Designing a minibinder against a Nudix hydrolase domain

A tryptophan stands out on the strand where this target, a Nudix hydrolase domain-containing protein from Actinomycetes, meets a 93-residue minibinder. All structures and binding effects here are computed, and none has been tested experimentally.

Target: MTDKHLVYCWIERDGQVLFLRRGPGVFLGGKWELPGGTVEPGEAHEAAAVREVAEETGLTVRLLGERSRTSWPDVDGRELTIHARIYTAEEQGRGEVVLNPAEHQEFTWIAPERVAGLDAAEHFRQQR

Starting binder: MKYRVEVKVRPMDGGLSQITLKAFNSKGERVLDTGYVAAPAEEMKLFLQEIRKENGFDATAFVEDDEVFLQYKDDVHPIPNNNEIVVADIERN

A model of the two together, with the target as the first chain:
């Protein structure tokens, strides 16, 4: 059983960060998260981050660096650790956010100091 | 206080639309920038009413004959479902 790797991007526009709200028909529906997702087998973490942002928002980004790492055990208890990396990312051009309705129902650009108040997982809310 | 509000409706597959709402204060700063996916059009109305409550705008949306409208006091602005922008000046309550 292979550990699960998640990647996310902190993208700022005019001092505000992009958050997406998970769709009602998906796991943890209604929770807010940074754009991102699962690293696929054979895929580099950085490539996955750029790909997930493009798929979920239509935005093209370049990674500036790693912002944080977090790990936690899978709640199912199958000796599986979940690893998450958050990258700081820069938009290449200024595009319109276009959601994939299969995954997300809402987006917002929010001031970083208000992120702690979002209904989101702790590792997103701890970003300052 | 008055805000310049931009609303855009982008048609999507499956009878869905993405509604984007931006609000700019009197200094021209973007103080709200959000979007959501909804169908049918009546669900768009409910979502915009919720944003109005949270952000204090004296405006609302409604659906008539499968078209979305933005209402501010007695002014009614159609929001075309063709990815065009409707601009309105709206007072915050």
């Amino acid at each position: 059983m292979t550990d699960k790797h998640l990647v996310y991007c902190w993208i700022e526009r005019d001092g505000q960060v992009l958050f997406l709200r998970r769709g009602p028909g998906v796991f943890l529906g209604g929770k807010w998260e940074l754009p991102g997702g699962t690293v696929e087998p054979g895929e580099a973490h950085e490539a996955a981050a750029v790909r997930e942002v493009a798929e979920e928002t239509g935005l093209t980004v370049r990674l500036l660096g790693e912002r944080s790492r977090t790990s936690w055990p899978d709640v199912d208890g199958r000796e599986l650790t979940i690893h998450a990396r958050i990258y700081t990312a820069e938009e290449q051009g200024r595009g319109e956010v276009v959601l994939n309705p299969a995954e997300h129902q809402e987006f917002t650009w929010i001031a970083p100091e208000r992120v702690a108040g979002l209904d989101a997982a702790e590792h997103f809310r701890q970003q300052r | 206080m008055k805000y310049r509000v931009e609303v855009k409706v982008r048609p999507m597959d499956g009878g869905l639309s993405q509604i984007t709402l931006k609000a700019f204060n009197s200094k021209g700063e973007r103080v709200l920038d959000t979007g959501y996916v909804a169908a049918p059009a009546e669900e768009m109305k409910l979502f915009l009413q919720e944003i109005r409550k949270e952000n204090g705008f004296d405006a609302t949306a409604f659906v008539e004959d499968d078209e979305v409208f933005l209402q501010y006091k007695d002014d009614v602005h159609p929001i075309p479902n063709n990815n065009e922008i409707v601009v309105a000046d709206i007072e915050r309550n």

The binder's third strand pairs with the target's, backbone to backbone: its Asp33, Gly35 and Val37 hydrogen-bond to target Trp109, Phe107 and Gln105, respectively. Each mutant is made from the best binder so far, the incumbent, and compared with it.

Are Q18N and F47Y a good or bad idea for binding? Prediction: a bad idea, with a steep drop. Binder Gln18, on strand two, hydrogen-bonds to the backbone of target Val97 and Leu99. The shorter asparagine bonds to target Phe107 and Thr108 in a different docking arrangement, while helix position 47 loses its glancing contact with target Glu106.

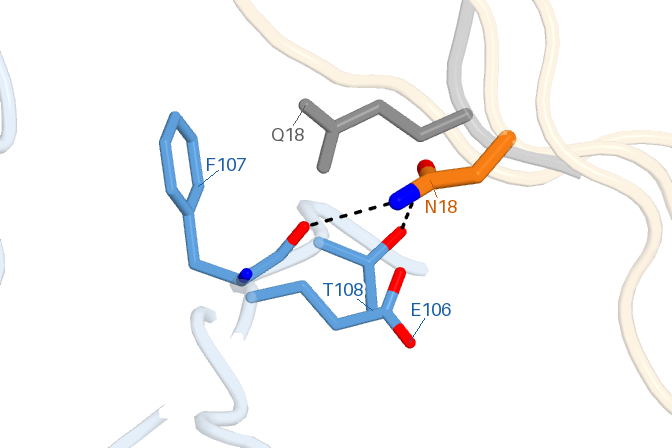
Q18N near target Glu106, Phe107 and Thr108, binders overlaid, with the old side chain gray, the new one orange and target residues blue. Each close-up shows one of several predicted models, with close polar atoms joined by dashes; some don't hold up in repeat predictions, and the text doesn't count them.

Are K8N and L16W likely to reinforce the interaction? Prediction: no, they severely undermine it. Binder Lys8, on strand one, forms a salt bridge with target Glu96, and binder Leu16, on strand two, rests against target Pro101. The mutant cannot be placed reliably, perhaps through lost charge or added bulk.

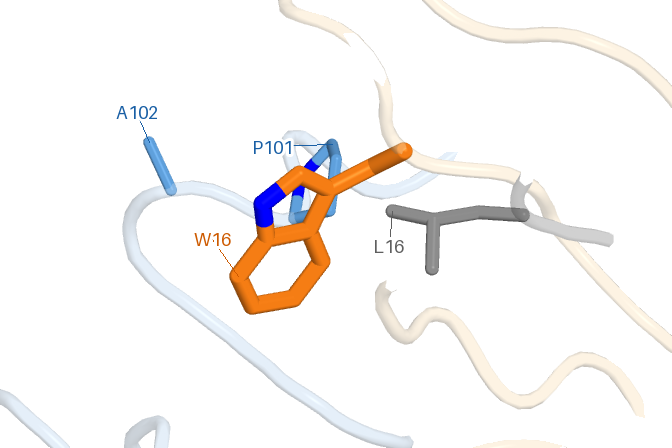
L16W beside target Pro101 and Ala102.

What impact do D74K and N83D have on binding? Prediction: strongly negative. Both sit in binder loops, where Asp74 has no lasting target contact and Asn83 only grazes target Glu96. Docking becomes uncertain, which those sparse contacts do not explain.

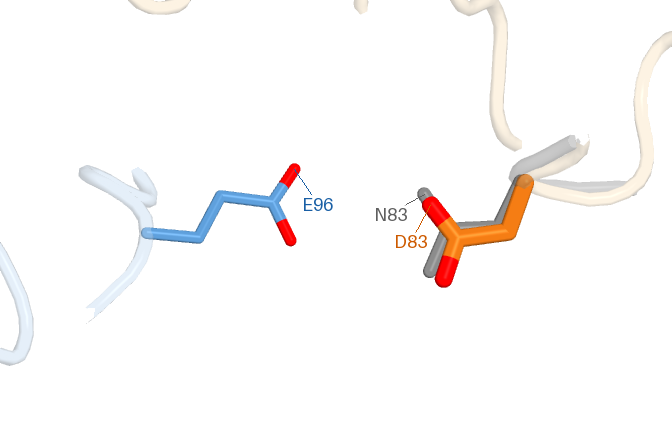
N83D overlaid near target Glu96.

What is the binding outcome of L16I and F47R? Prediction: a large reduction. Isoleucine changes the shape of the side chain that meets target Pro101, and arginine replaces an aromatic ring near target Glu106. Although the opposite charges could attract, no dependable complex emerges.

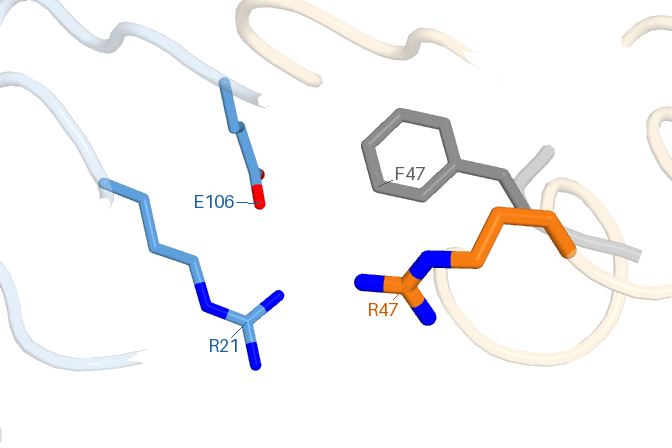
F47R overlaid near target Arg21 and Glu106.

How does a mutant with R52L and N83S compare with the incumbent? Prediction: it falls far short. Arg52, in the binder's helix, has no stable target partner, and binder Asn83 merely brushes target Glu96. The mutant has no convincing placement, for reasons the contacts leave open.

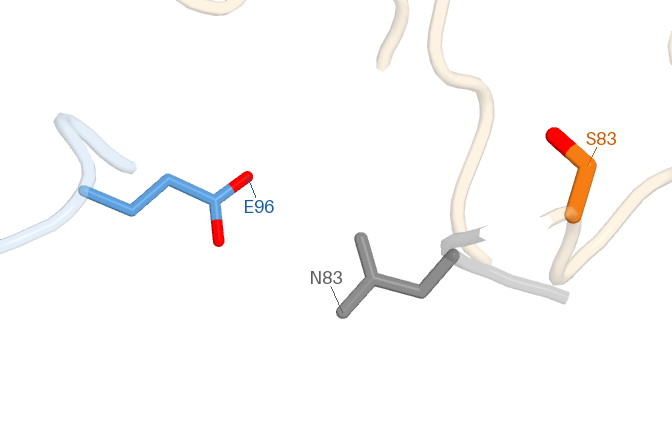
N83S overlaid near target Glu96.

After K8E and D33P, does the binder hold on more or less avidly? Prediction: much less avidly. Glutamate puts a negative charge where lysine pairs with target Glu96. Proline lacks the amide hydrogen used in strand pairing, which may disturb the link to target Trp109. Either could explain why the binding geometry is unresolved.

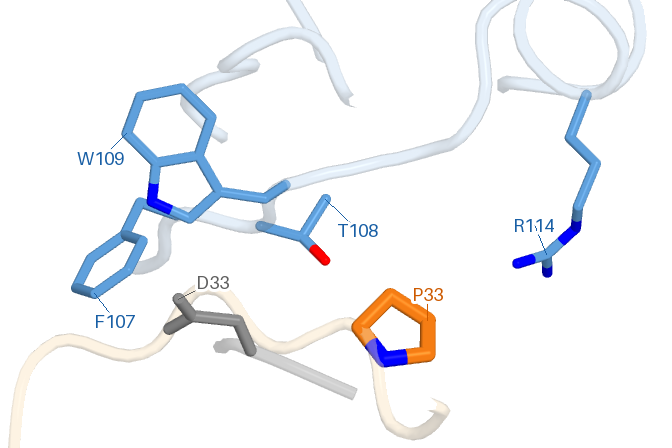
D33P overlaid near target Phe107, Thr108, Trp109 and Arg114.

Is combining L16W with G35I a good idea? Prediction: no, binding drops sharply. Both add bulk, one at target Pro101 and the other where binder Gly35 pairs with target Phe107. Crowding is plausible, but there is no trustworthy complex to inspect.

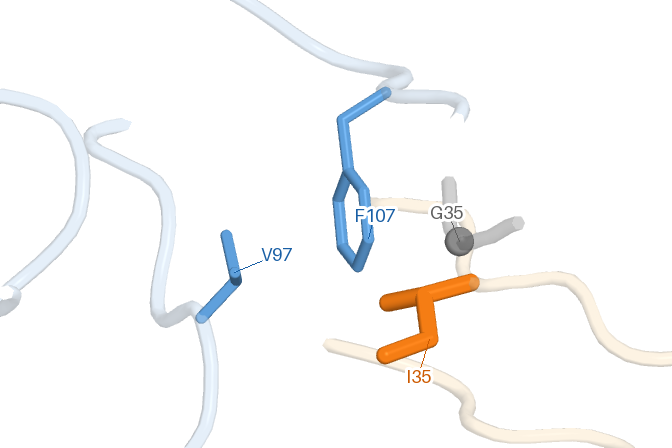
G35I beside target Val97 and Phe107.

Do M12V and Q18Y strengthen the interaction? Prediction: no, they greatly weaken it. Binder Met12, on strand one, lies against target Pro101, which valine may struggle to reach. Tyrosine probably cannot reproduce glutamine's bonds to target Val97 and Leu99, though the mutant's placement is too uncertain to tell.

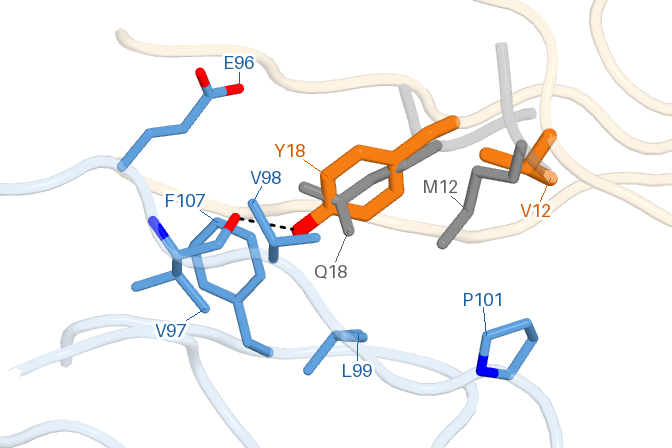
Q18Y and M12V with target Glu96, Val97, Val98, Leu99, Pro101 and Phe107.

How would you describe the effect of R30Y and V37K? Prediction: negative. Binder loop residue Arg30 makes a salt bridge with target Asp14 and hydrogen bonds to target Gln16 and the Arg13 backbone; tyrosine only leans on Asp14 and Gln16. Binder Lys37 keeps the strand pairing but trades target Leu99 for Pro101 and Gln105. The new contacts apparently fail to repay the losses.

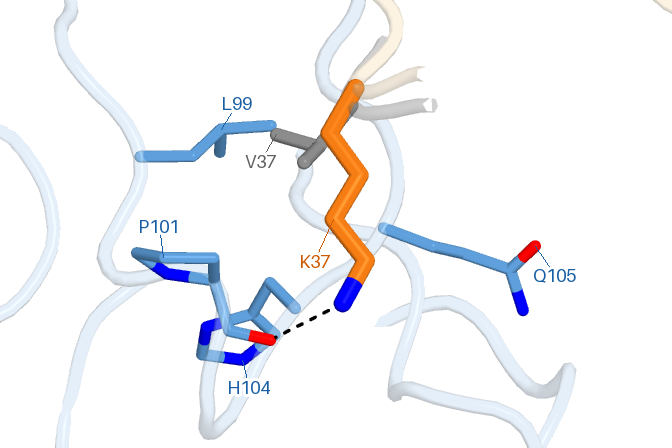
V37K among target Leu99, Pro101, His104 and Gln105.

What comes of D33I and G35V? Prediction: a major reduction in binding. These positions pair with target Trp109 and Phe107. Isoleucine and valine generally suit strands, yet no credible docking results, suggesting that local fit matters more than strand preference.

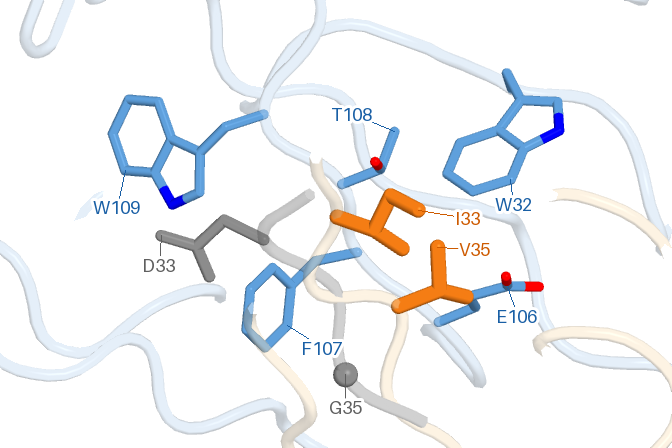
D33I and G35V overlaid near target Trp32, Glu106, Phe107, Thr108 and Trp109.

How do D33E and N83D measure up against the incumbent? Prediction: this mutant far outperforms it and takes its place. Binder Glu33 keeps the backbone bond and packing with target Trp109 and adds a salt bridge to target Arg13, plausibly because it is a carbon longer than aspartate.

Binder Tyr36 also gains a hydrogen bond and packing with target Gln105, while binder Arg10 loses its salt bridge to target Glu96 and position 83 stops grazing that residue. Glu33 looks the likelier contributor, but the replacements arrive together.

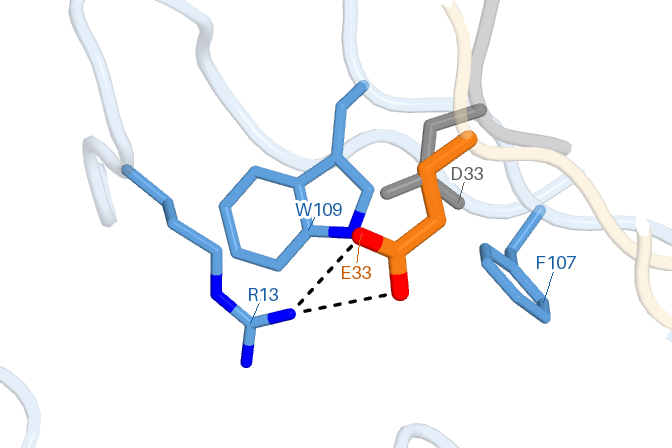
D33E beside target Arg13, Phe107 and Trp109.

With F47Y and D83E, is binding tighter or looser? Prediction: looser. Binder position 47 loses its faint touch on target Glu106, and neither acid at 83 engages the target consistently. Such small contact changes explain little.

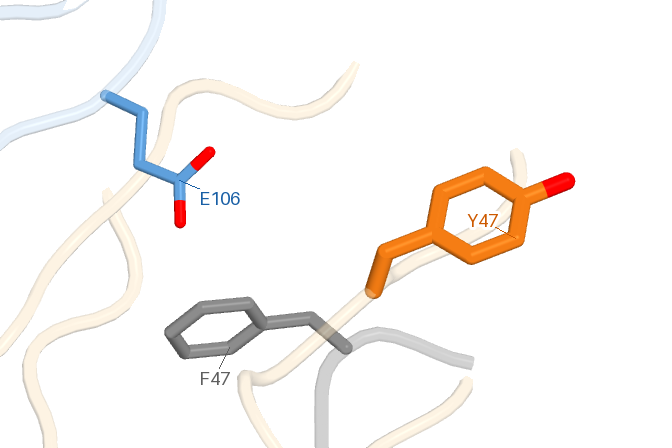
F47Y near target Glu106.

K8H plus T34H: good idea or bad? Prediction: bad, as binding falls steeply. Binder Thr34 hydrogen-bonds to target Phe107's backbone and sits against Thr108. Histidine instead contacts target Trp32, Glu106 and Thr108, hydrogen-bonding to the latter two. However, binder His8 loses the bridge to target Glu96, and binder Tyr36 its bond to target Gln105, losses that may outweigh the gains.

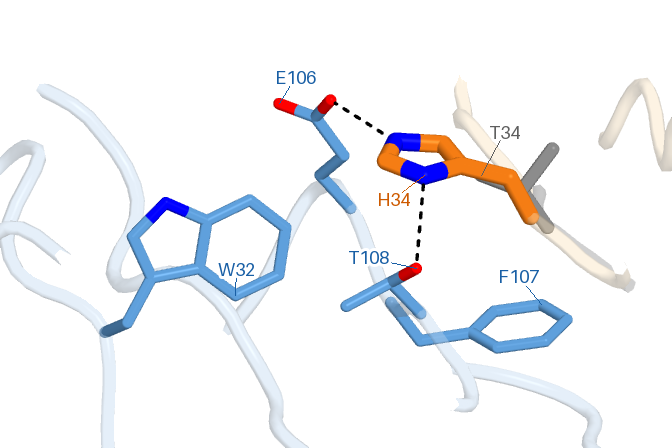
T34H among target Trp32, Glu106, Phe107 and Thr108.

Will E33S and F47L reinforce the interface? Prediction: no, they undermine it badly. Binder Ser33 retains the contacts with target Trp109 but has no charge to offer target Arg13. Binder Leu47 loses touch with target Glu106, and binder Tyr36 moves its hydrogen bond from target Gln105 to Glu106. The missing salt bridge is a reasonable suspect.

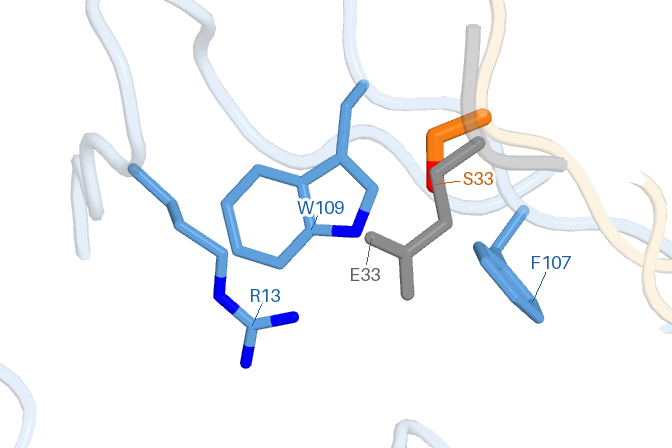
E33S beside target Arg13, Phe107 and Trp109.

What is the impact of E50A and H77L? Prediction: positive, making this the new incumbent. Neither binder position, in the helix and sixth strand respectively, has a persistent target contact before or after. Alanine favors helices and leucine might improve internal packing, but the interface itself offers no explanation.

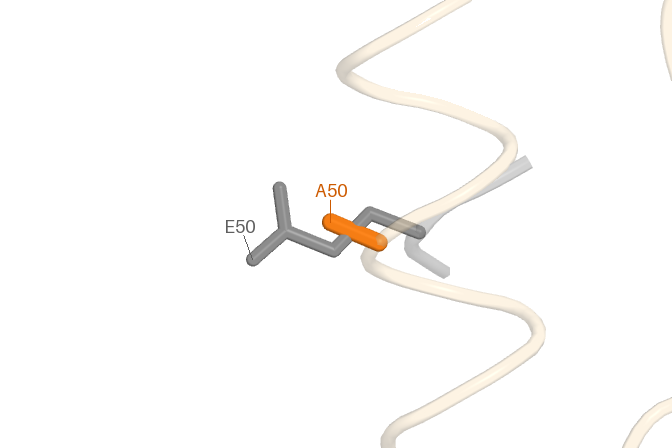
E50A on the binder, with no target residue close enough to draw.

What happens to binding with M12W and F47Y? Prediction: a large reduction. Binder Trp12 still meets target Pro101, now joined by binder Val37, and binder Tyr47 skims target Phe107 as well as Glu106. These contacts do not account for the drop, although every mutant carrying F47Y has fared worse.

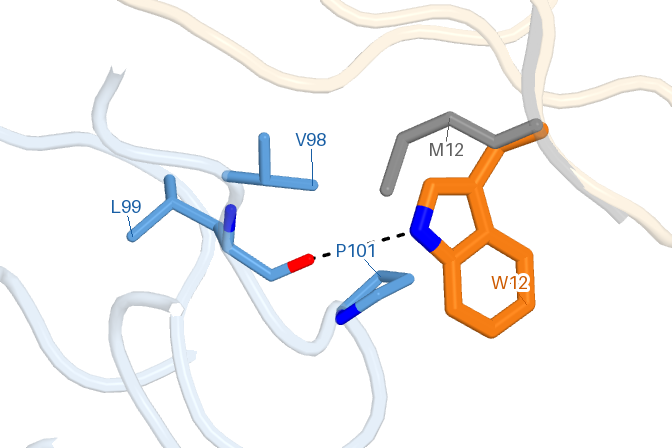
M12W beside target Val98, Leu99 and Pro101.

Where do E33D and A88V leave the binder relative to the incumbent? Prediction: far behind. Binder Asp33 keeps its hold on target Trp109 but loses the Arg13 salt bridge, and binder Tyr36 loses its hydrogen bond to target Gln105. Position 88, on the binder's seventh strand, makes no regular target contact either way, so the shorter acid is the likelier cause.

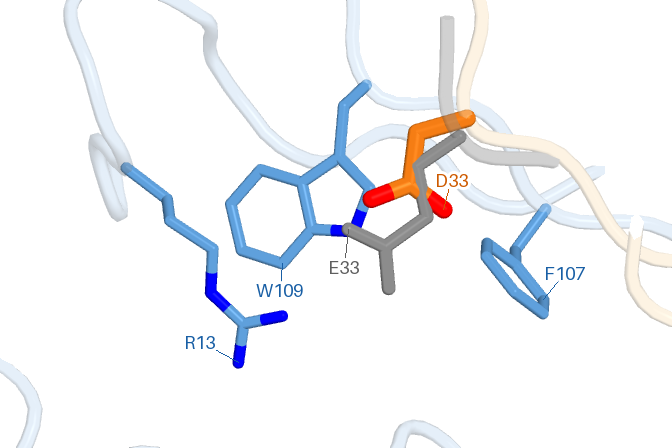
E33D beside target Arg13, Phe107 and Trp109.

The best design overall carries D33E, E50A, H77L and N83D, and is predicted to bind far better than the start.

Final binder: MKYRVEVKVRPMDGGLSQITLKAFNSKGERVLETGYVAAPAEEMKLFLQAIRKENGFDATAFVEDDEVFLQYKDDVLPIPNNDEIVVADIERN

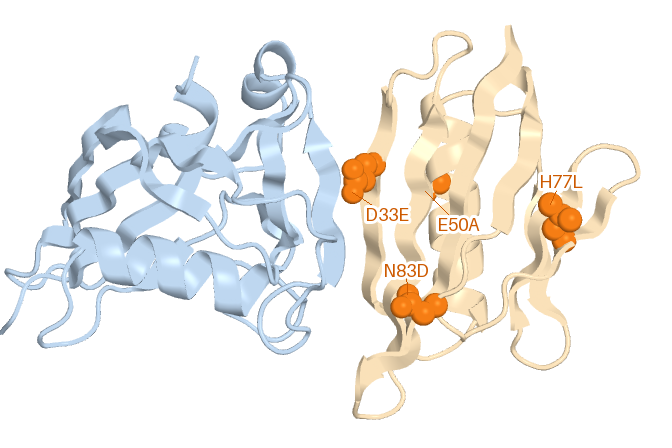
The final complex, with the target pale blue, the binder pale orange and side chains that differ from the start as orange spheres.

The predictions favor a binder strand, positions 33 to 37, paired with the target from Trp109 to Gln105. They prefer an acid at 33 long enough to reach target Arg13. The best design also keeps threonine at 34 for target Phe107 and Thr108, tiny glycine at 35, tyrosine at 36 against target Gln105 and Glu106, and hydrophobic valine at 37 on target Leu99.

Around that strand, the models favor positive binder residues Lys8 and Arg30 opposite target Glu96 and Asp14, the amide of binder Gln18 reaching the target backbone, and nonpolar binder Met12 and Leu16 around target Pro101. They argue against proline in the paired strand, bulk at 35, lost salt bridges and replacing binder Phe47, despite its slight contact. Because every mutant changes two positions, each of these preferences remains an inference.